Engineer: How can a nanobody grip a surface made largely of loops, where exposed backbone, amides and charged side chains mingle with hydrophobic ones? That is the problem posed by this DUF1320 domain-containing protein.

The target is: MAINFQFITKDDLETRVFEQFIDESEQEDIEATEAIEKQAIALVKSKLRKRFDVGIIFSDAPYEGRDLIIWAITGIVTYRLVRRNAARKVPSDFVKEYDEVKEWLNAVRDGKENPELPLPEEVEQKLVNWGNSTNQDLYNY

The starting nanobody is: EVQLVESGGGLVQAGGSLRLSCVASGITIGSHRMAWYRQPPGNERDWVATIFSDFTVYADSVKGRFTVSRDNAKNTLYLQMNSLEPEDTATYYCWDANNQIWGQGTLVTVSS

Analyst: Every structure and binding outcome here is predicted, and none is measured. Numbering runs sequentially along each chain, without an antibody scheme. The starting nanobody, our initial running best, has no reliable placement on the target.

Engineer: Is changing valine 57 to threonine, in CDR2, harmful or helpful to the complex?

Analyst: Harmful, by prediction. A hydroxyl replaces a methyl, but neither version docks convincingly, so contacts cannot say why.

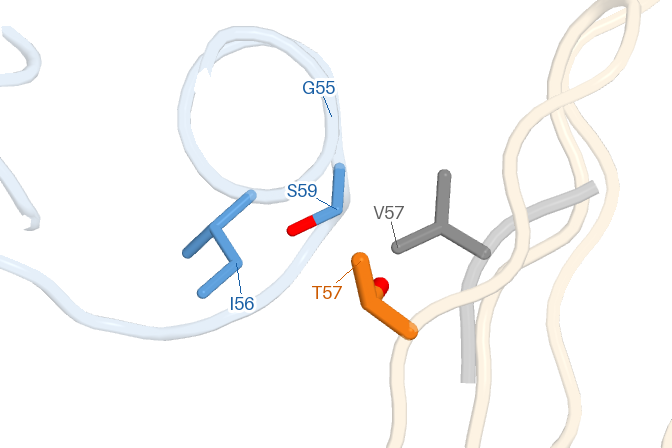
Valine 57 to threonine is shown with the old side chain gray, the new one orange, and target Gly55, Ile56 and Ser59 blue. Dashes in these pictures mark polar contacts in a single prediction; a bond that most other predictions lack is treated as absent in the text.

Engineer: Does serine 31 to leucine in CDR1, with serine 53 to alanine in CDR2, make a poorer binder than the running best?

Analyst: Yes, a poorer predicted binder. Both hydroxyls go, but the placement stays uncertain and neither substitution can be blamed alone.

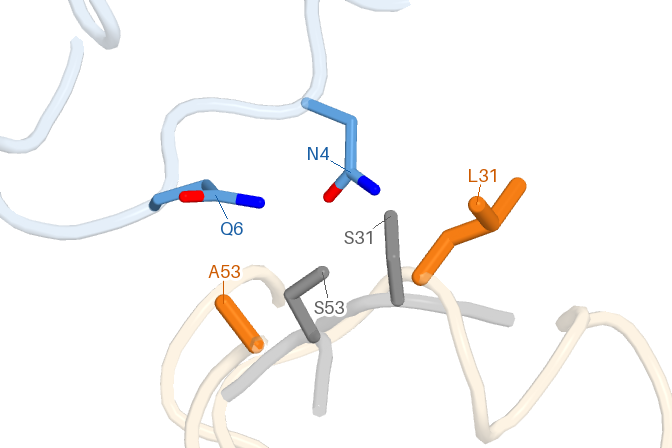
Serine 31 to leucine and serine 53 to alanine appear with target Asn4 and Gln6.

Engineer: Is arginine 33 to glycine, in CDR1, expected to enhance or reduce affinity?

Analyst: Expected to reduce it. A long, positive side chain disappears, though there is still no dependable interface to interpret.

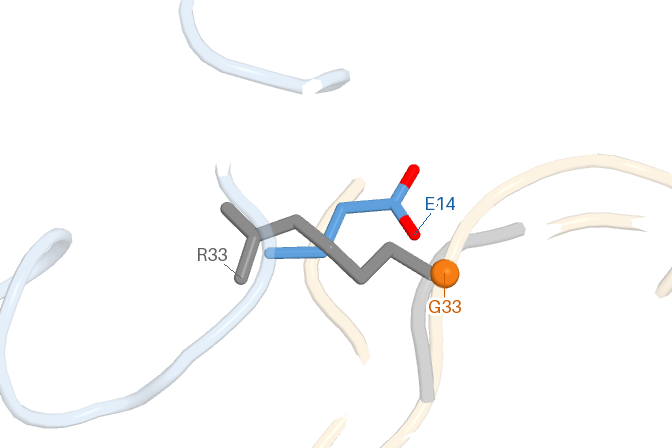
Arginine 33 to glycine appears with target Glu14.

Engineer: Is phenylalanine 52 to glycine, in CDR2, harmful or helpful?

Analyst: Very helpful in the prediction, and this becomes the running best. The nanobody now has a credible placement, with its Gly52 just grazing target Gln6. Since glycine offers so little contact, removing the ring probably makes room or lets the loop bend differently.

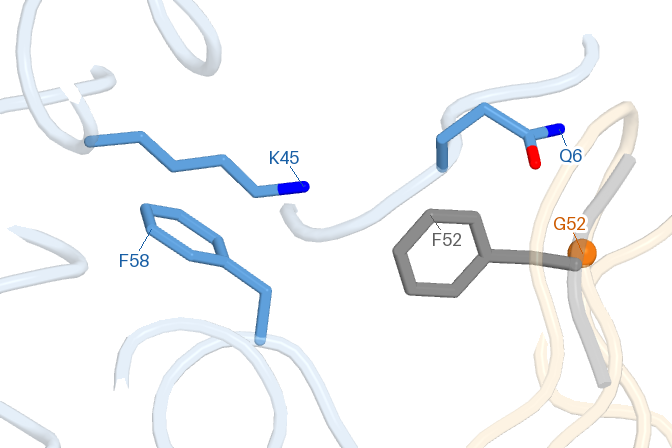
Phenylalanine 52 to glycine appears with target Gln6, Lys45 and Phe58.

Engineer: With Gly52 kept, does phenylalanine 55 to leucine in CDR2 give a poorer binder?

Analyst: Yes, a far poorer one, as modelled. The ring brushes target Gln6 and Phe58, while leucine brushes target Gly55, Phe58 and Ser59. Binder Ser31 loses its backbone hydrogen bond to target Gln6, although it and binder Asn98 gain bonds to target Asn4. These modest exchanges hardly explain so large a loss.

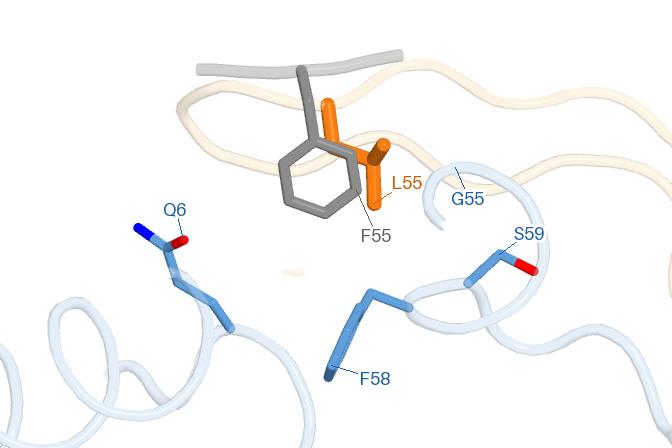
Phenylalanine 55 to leucine appears with target Gln6, Gly55, Phe58 and Ser59.

Engineer: Should serine 53 to arginine, together with valine 57 to glycine, enhance or reduce affinity?

Analyst: The pair is expected to reduce it. Arginine keeps the backbone bond to target Gln6 and forms a salt bridge with target Glu34, but gives up serine's other hydrogen bonds to target Gln6 and Lys38. Glycine abandons valine's packing against target Gly55, Ile56 and Ser59. Either loss could outweigh the new bridge.

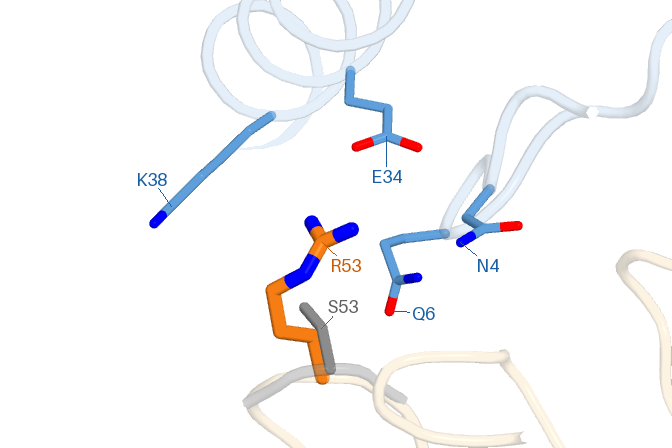
Serine 53 to arginine appears with target Asn4, Gln6, Glu34 and Lys38.

Engineer: Is serine 53 to alanine alone harmful or helpful?

Analyst: Neither; it is predicted to be roughly neutral, and serine stays. Alanine loses the hydroxyl's bonds to target Gln6 and Lys38, but rests against Gln6 and keeps the backbone bond. Bonds to target Asn4 also rearrange. The hydroxyl seems dispensable.

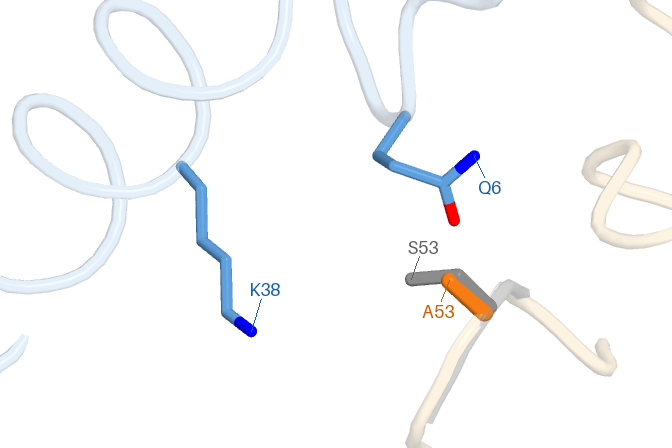
Serine 53 to alanine appears with target Gln6 and Lys38.

Engineer: Does threonine 50 to asparagine, in CDR2, make a poorer binder than the running best?

Analyst: No, a better predicted binder, so Asn50 is carried forward. Both residues hydrogen-bond to the backbone and side chain of target Asp60, but packing moves from target Ser59 onto Asp60. Binder Ser31 and Arg33 gain bonds to target Asn4 as binder His32 lets go of it. The amide may meet the aspartate in a geometry that also suits CDR1.

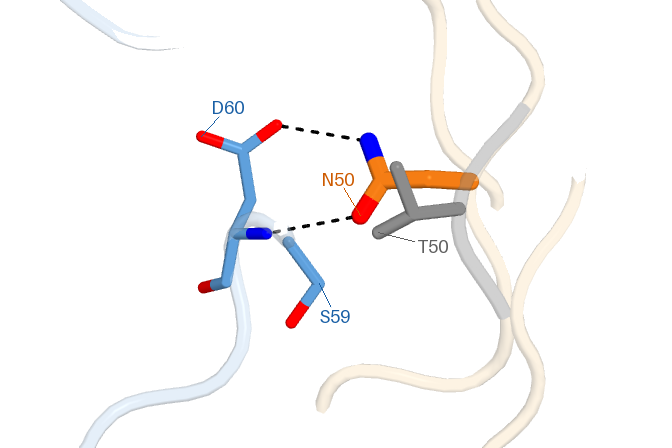
Threonine 50 to asparagine appears with target Ser59 and Asp60.

Engineer: Is arginine 33 to tyrosine, with asparagine 98 to arginine in CDR3, expected to enhance or reduce affinity?

Analyst: Expected to reduce it sharply, leaving no reliable placement. In the running best, Arg33 forms a salt bridge with target Asp60 and bonds to the backbone of target Phe7 and Ile8. Binder Asn98 bonds to target Asn4 and the backbone of target Ile3. This step alters both anchors, so their effects cannot be separated.

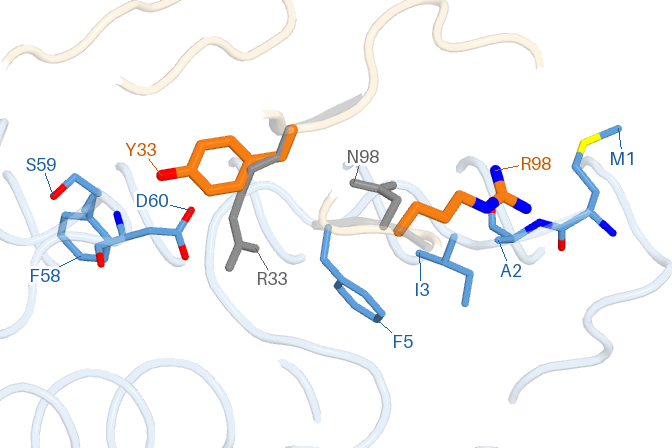
Arginine 33 to tyrosine and asparagine 98 to arginine appear with target residues including Ile3, Phe5 and Asp60.

Engineer: Is arginine 33 to leucine by itself harmful or helpful?

Analyst: Very harmful, by prediction, and the docking becomes uncertain. Leucine could offer hydrophobic surface to target Gln6 and Phe7, where arginine lies, but has no charge or side-chain hydrogen-bond donors. That suggests the guanidinium group matters here.

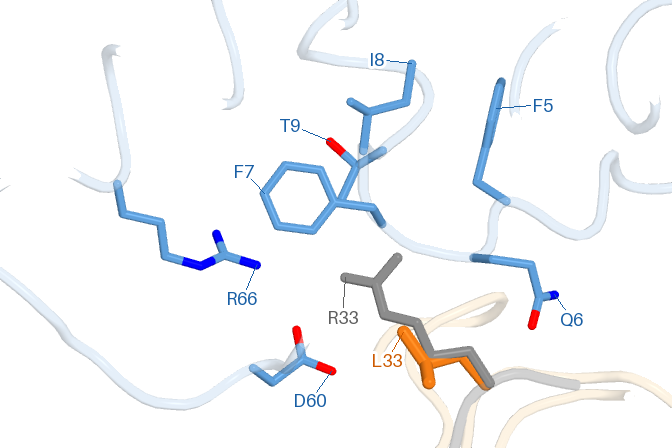
Arginine 33 to leucine appears with target residues including Gln6, Phe7, Ile8 and Asp60.

Engineer: With Asn50 now present, does phenylalanine 55 to leucine give a poorer binder?

Analyst: Yes, again far poorer in the prediction. The ring now lies against target Gln6, whereas leucine settles on target Gly55. Binder Ser31 and Arg33 lose backbone bonds to target Asn4, so the ring may help hold CDR1 in register.

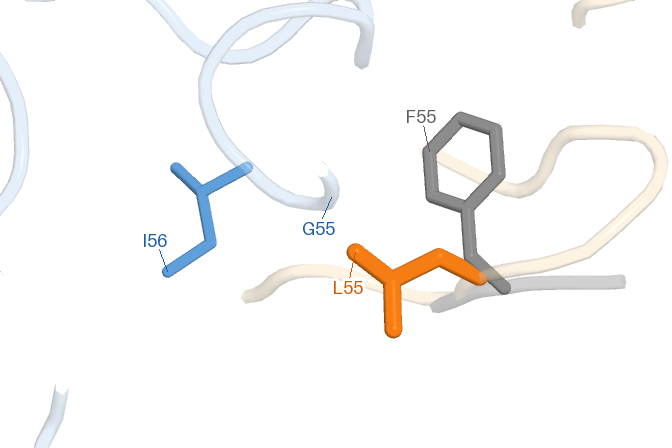
Phenylalanine 55 to leucine appears with target Gly55 and Ile56.

Engineer: Should asparagine 50 to alanine enhance or reduce affinity?

Analyst: It is expected to reduce it. The methyl group cannot hydrogen-bond and only skims target Asp60. The nanobody shifts, and its Ser31 and Arg33 lose their bonds to target Asn4.

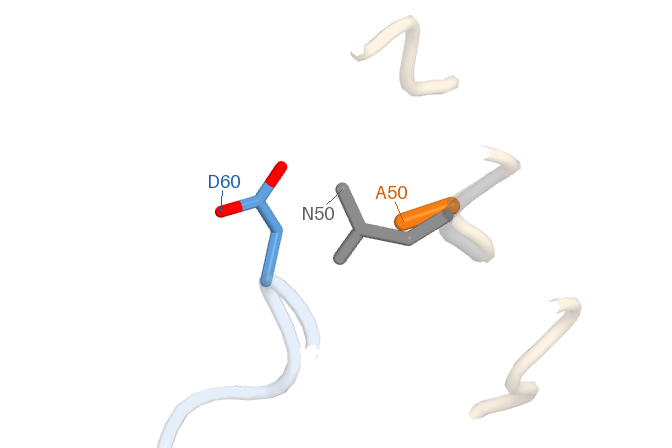
Asparagine 50 to alanine appears with target Asp60.

Engineer: Is phenylalanine 55 to alanine harmful or helpful?

Analyst: Predicted to be very harmful. Alanine loses the packing against target Gln6 and finds no lasting contact. Binder Trp47, in the framework, leaves target Ile56 and Ser59. A new salt bridge from binder Asp54 to target Lys45 apparently cannot compensate.

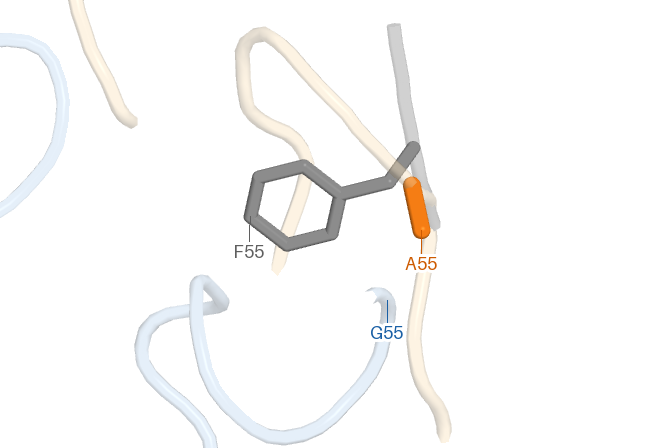
Phenylalanine 55 to alanine appears with target Gly55.

Engineer: Does asparagine 50 to phenylalanine make a poorer binder?

Analyst: Yes, far poorer as modelled, with no trustworthy placement. The ring cannot replace the amide's bonds to target Asp60 and probably crowds that loop.

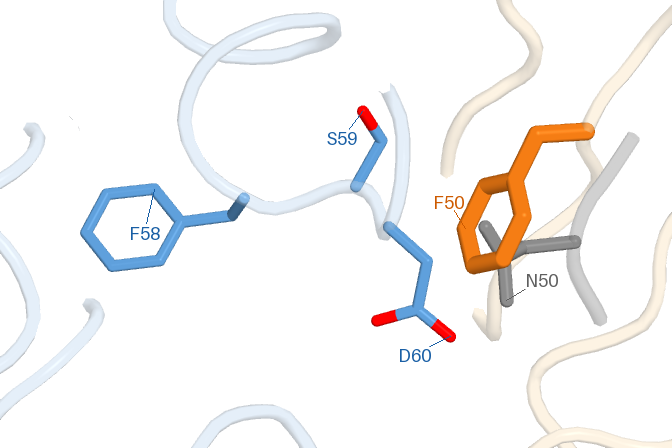
Asparagine 50 to phenylalanine appears with target Phe58, Ser59 and Asp60.

Engineer: Is asparagine 50 to tyrosine expected to enhance or reduce affinity?

Analyst: Expected to reduce it greatly, and the docking is again unresolved. Tyrosine can donate a hydrogen bond, but its hydroxyl probably reaches too far to meet target Asp60 as the amide does.

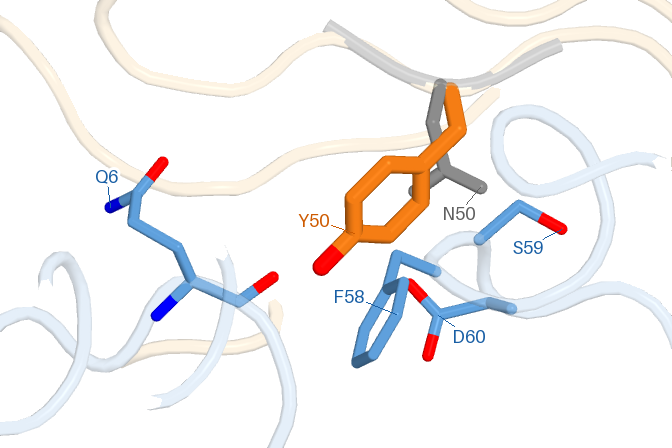
Asparagine 50 to tyrosine appears with target Gln6, Phe58, Ser59 and Asp60.

Engineer: Is asparagine 50 to serine harmful or helpful?

Analyst: Very harmful in the prediction. Serine keeps the hydrogen bonds to target Asp60 but no longer packs against it, and binder Arg33 loses bonds to target Asn4 and Ile8. Hydrogen bonding alone thus seems insufficient, though the contacts do not explain why serine costs more than alanine.

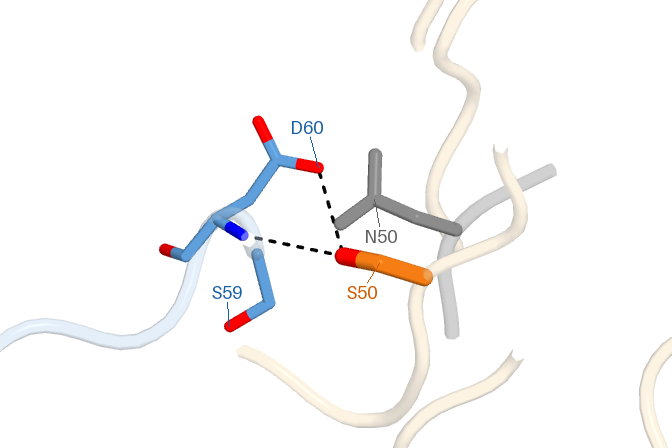
Asparagine 50 to serine appears with target Ser59 and Asp60.

Engineer: Does tyrosine 58 to glutamine in CDR2, with asparagine 98 to tyrosine, make a poorer binder?

Analyst: No, a better predicted binder, and both substitutions join the running best. Binder position 58 only grazes target Ile56 either way. Binder Tyr98 trades asparagine's bonds to target Ile3 and Asn4 for one to the backbone of target Ala2, and lies along all these residues. That broader packing is a plausible cause, but this step isolates neither substitution.

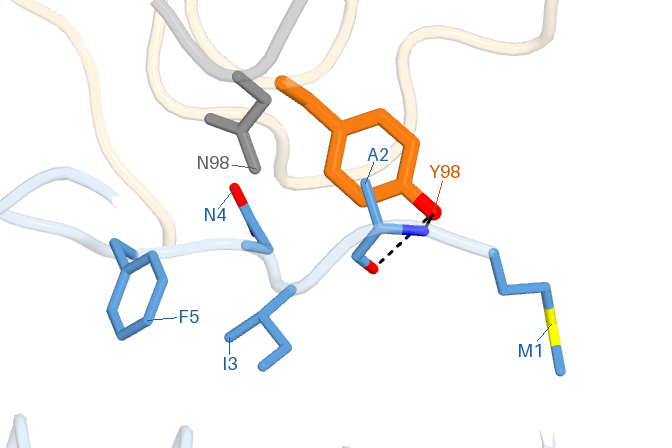
Asparagine 98 to tyrosine appears with target Met1 through Phe5.

Engineer: On that design, should asparagine 50 to isoleucine enhance or reduce affinity?

Analyst: It is expected to reduce it sharply, and no convincing placement remains. Asparagine fits against target Ser59 and Asp60 while bonding to the latter. A branched hydrocarbon would probably cover that carboxylate without satisfying it.

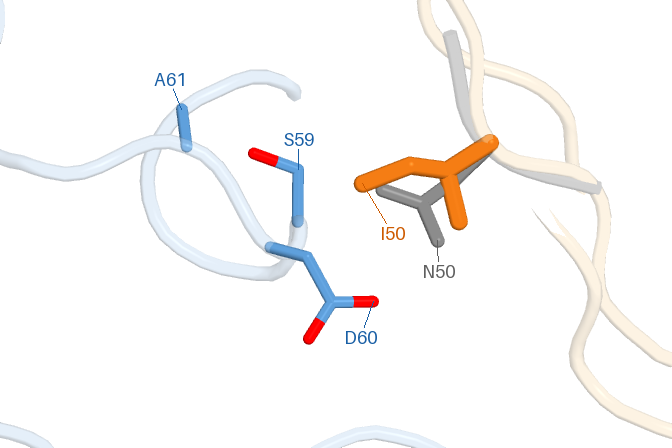
Asparagine 50 to isoleucine appears with target Ser59, Asp60 and Ala61.

Engineer: Which design is best overall?

Analyst: The one carrying Asn50, Gly52, Gln58 and Tyr98, which has a confidently modelled interface and is predicted to bind far better than the start.

Its sequence is: EVQLVESGGGLVQAGGSLRLSCVASGITIGSHRMAWYRQPPGNERDWVANIGSDFTVQADSVKGRFTVSRDNAKNTLYLQMNSLEPEDTATYYCWDAYNQIWGQGTLVTVSS

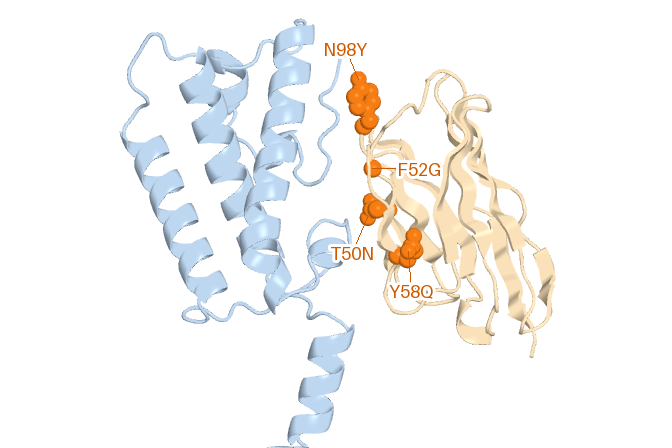
The whole complex shows the target in pale blue and the binder in pale orange, with side chains that differ from the start as orange spheres.

Engineer: What does this target want from a binder?

Analyst: The predictions favor holding the target's N-terminal stretch and its Asp60 loop together. Binder Arg33 spans both, donating hydrogen bonds to backbone and pairing with the aspartate. Binder Asn50 meets the same aspartate with a compact amide, while binder Trp47 and Trp95 pack against it.

Around that core, they favor glycine at binder position 52, phenylalanine at 55 and probably valine at 57, against target Gly55 and Ile56. Tyrosine at 98 appears to suit the target's N-terminus, though it is only seen together with Gln58. Binder position 53 accepts serine or alanine. They disfavor removing the arginine at 33, restoring the ring at 52, trading the ring at 55 for leucine or alanine, and giving position 50 a smaller, aromatic or branched hydrophobic side chain.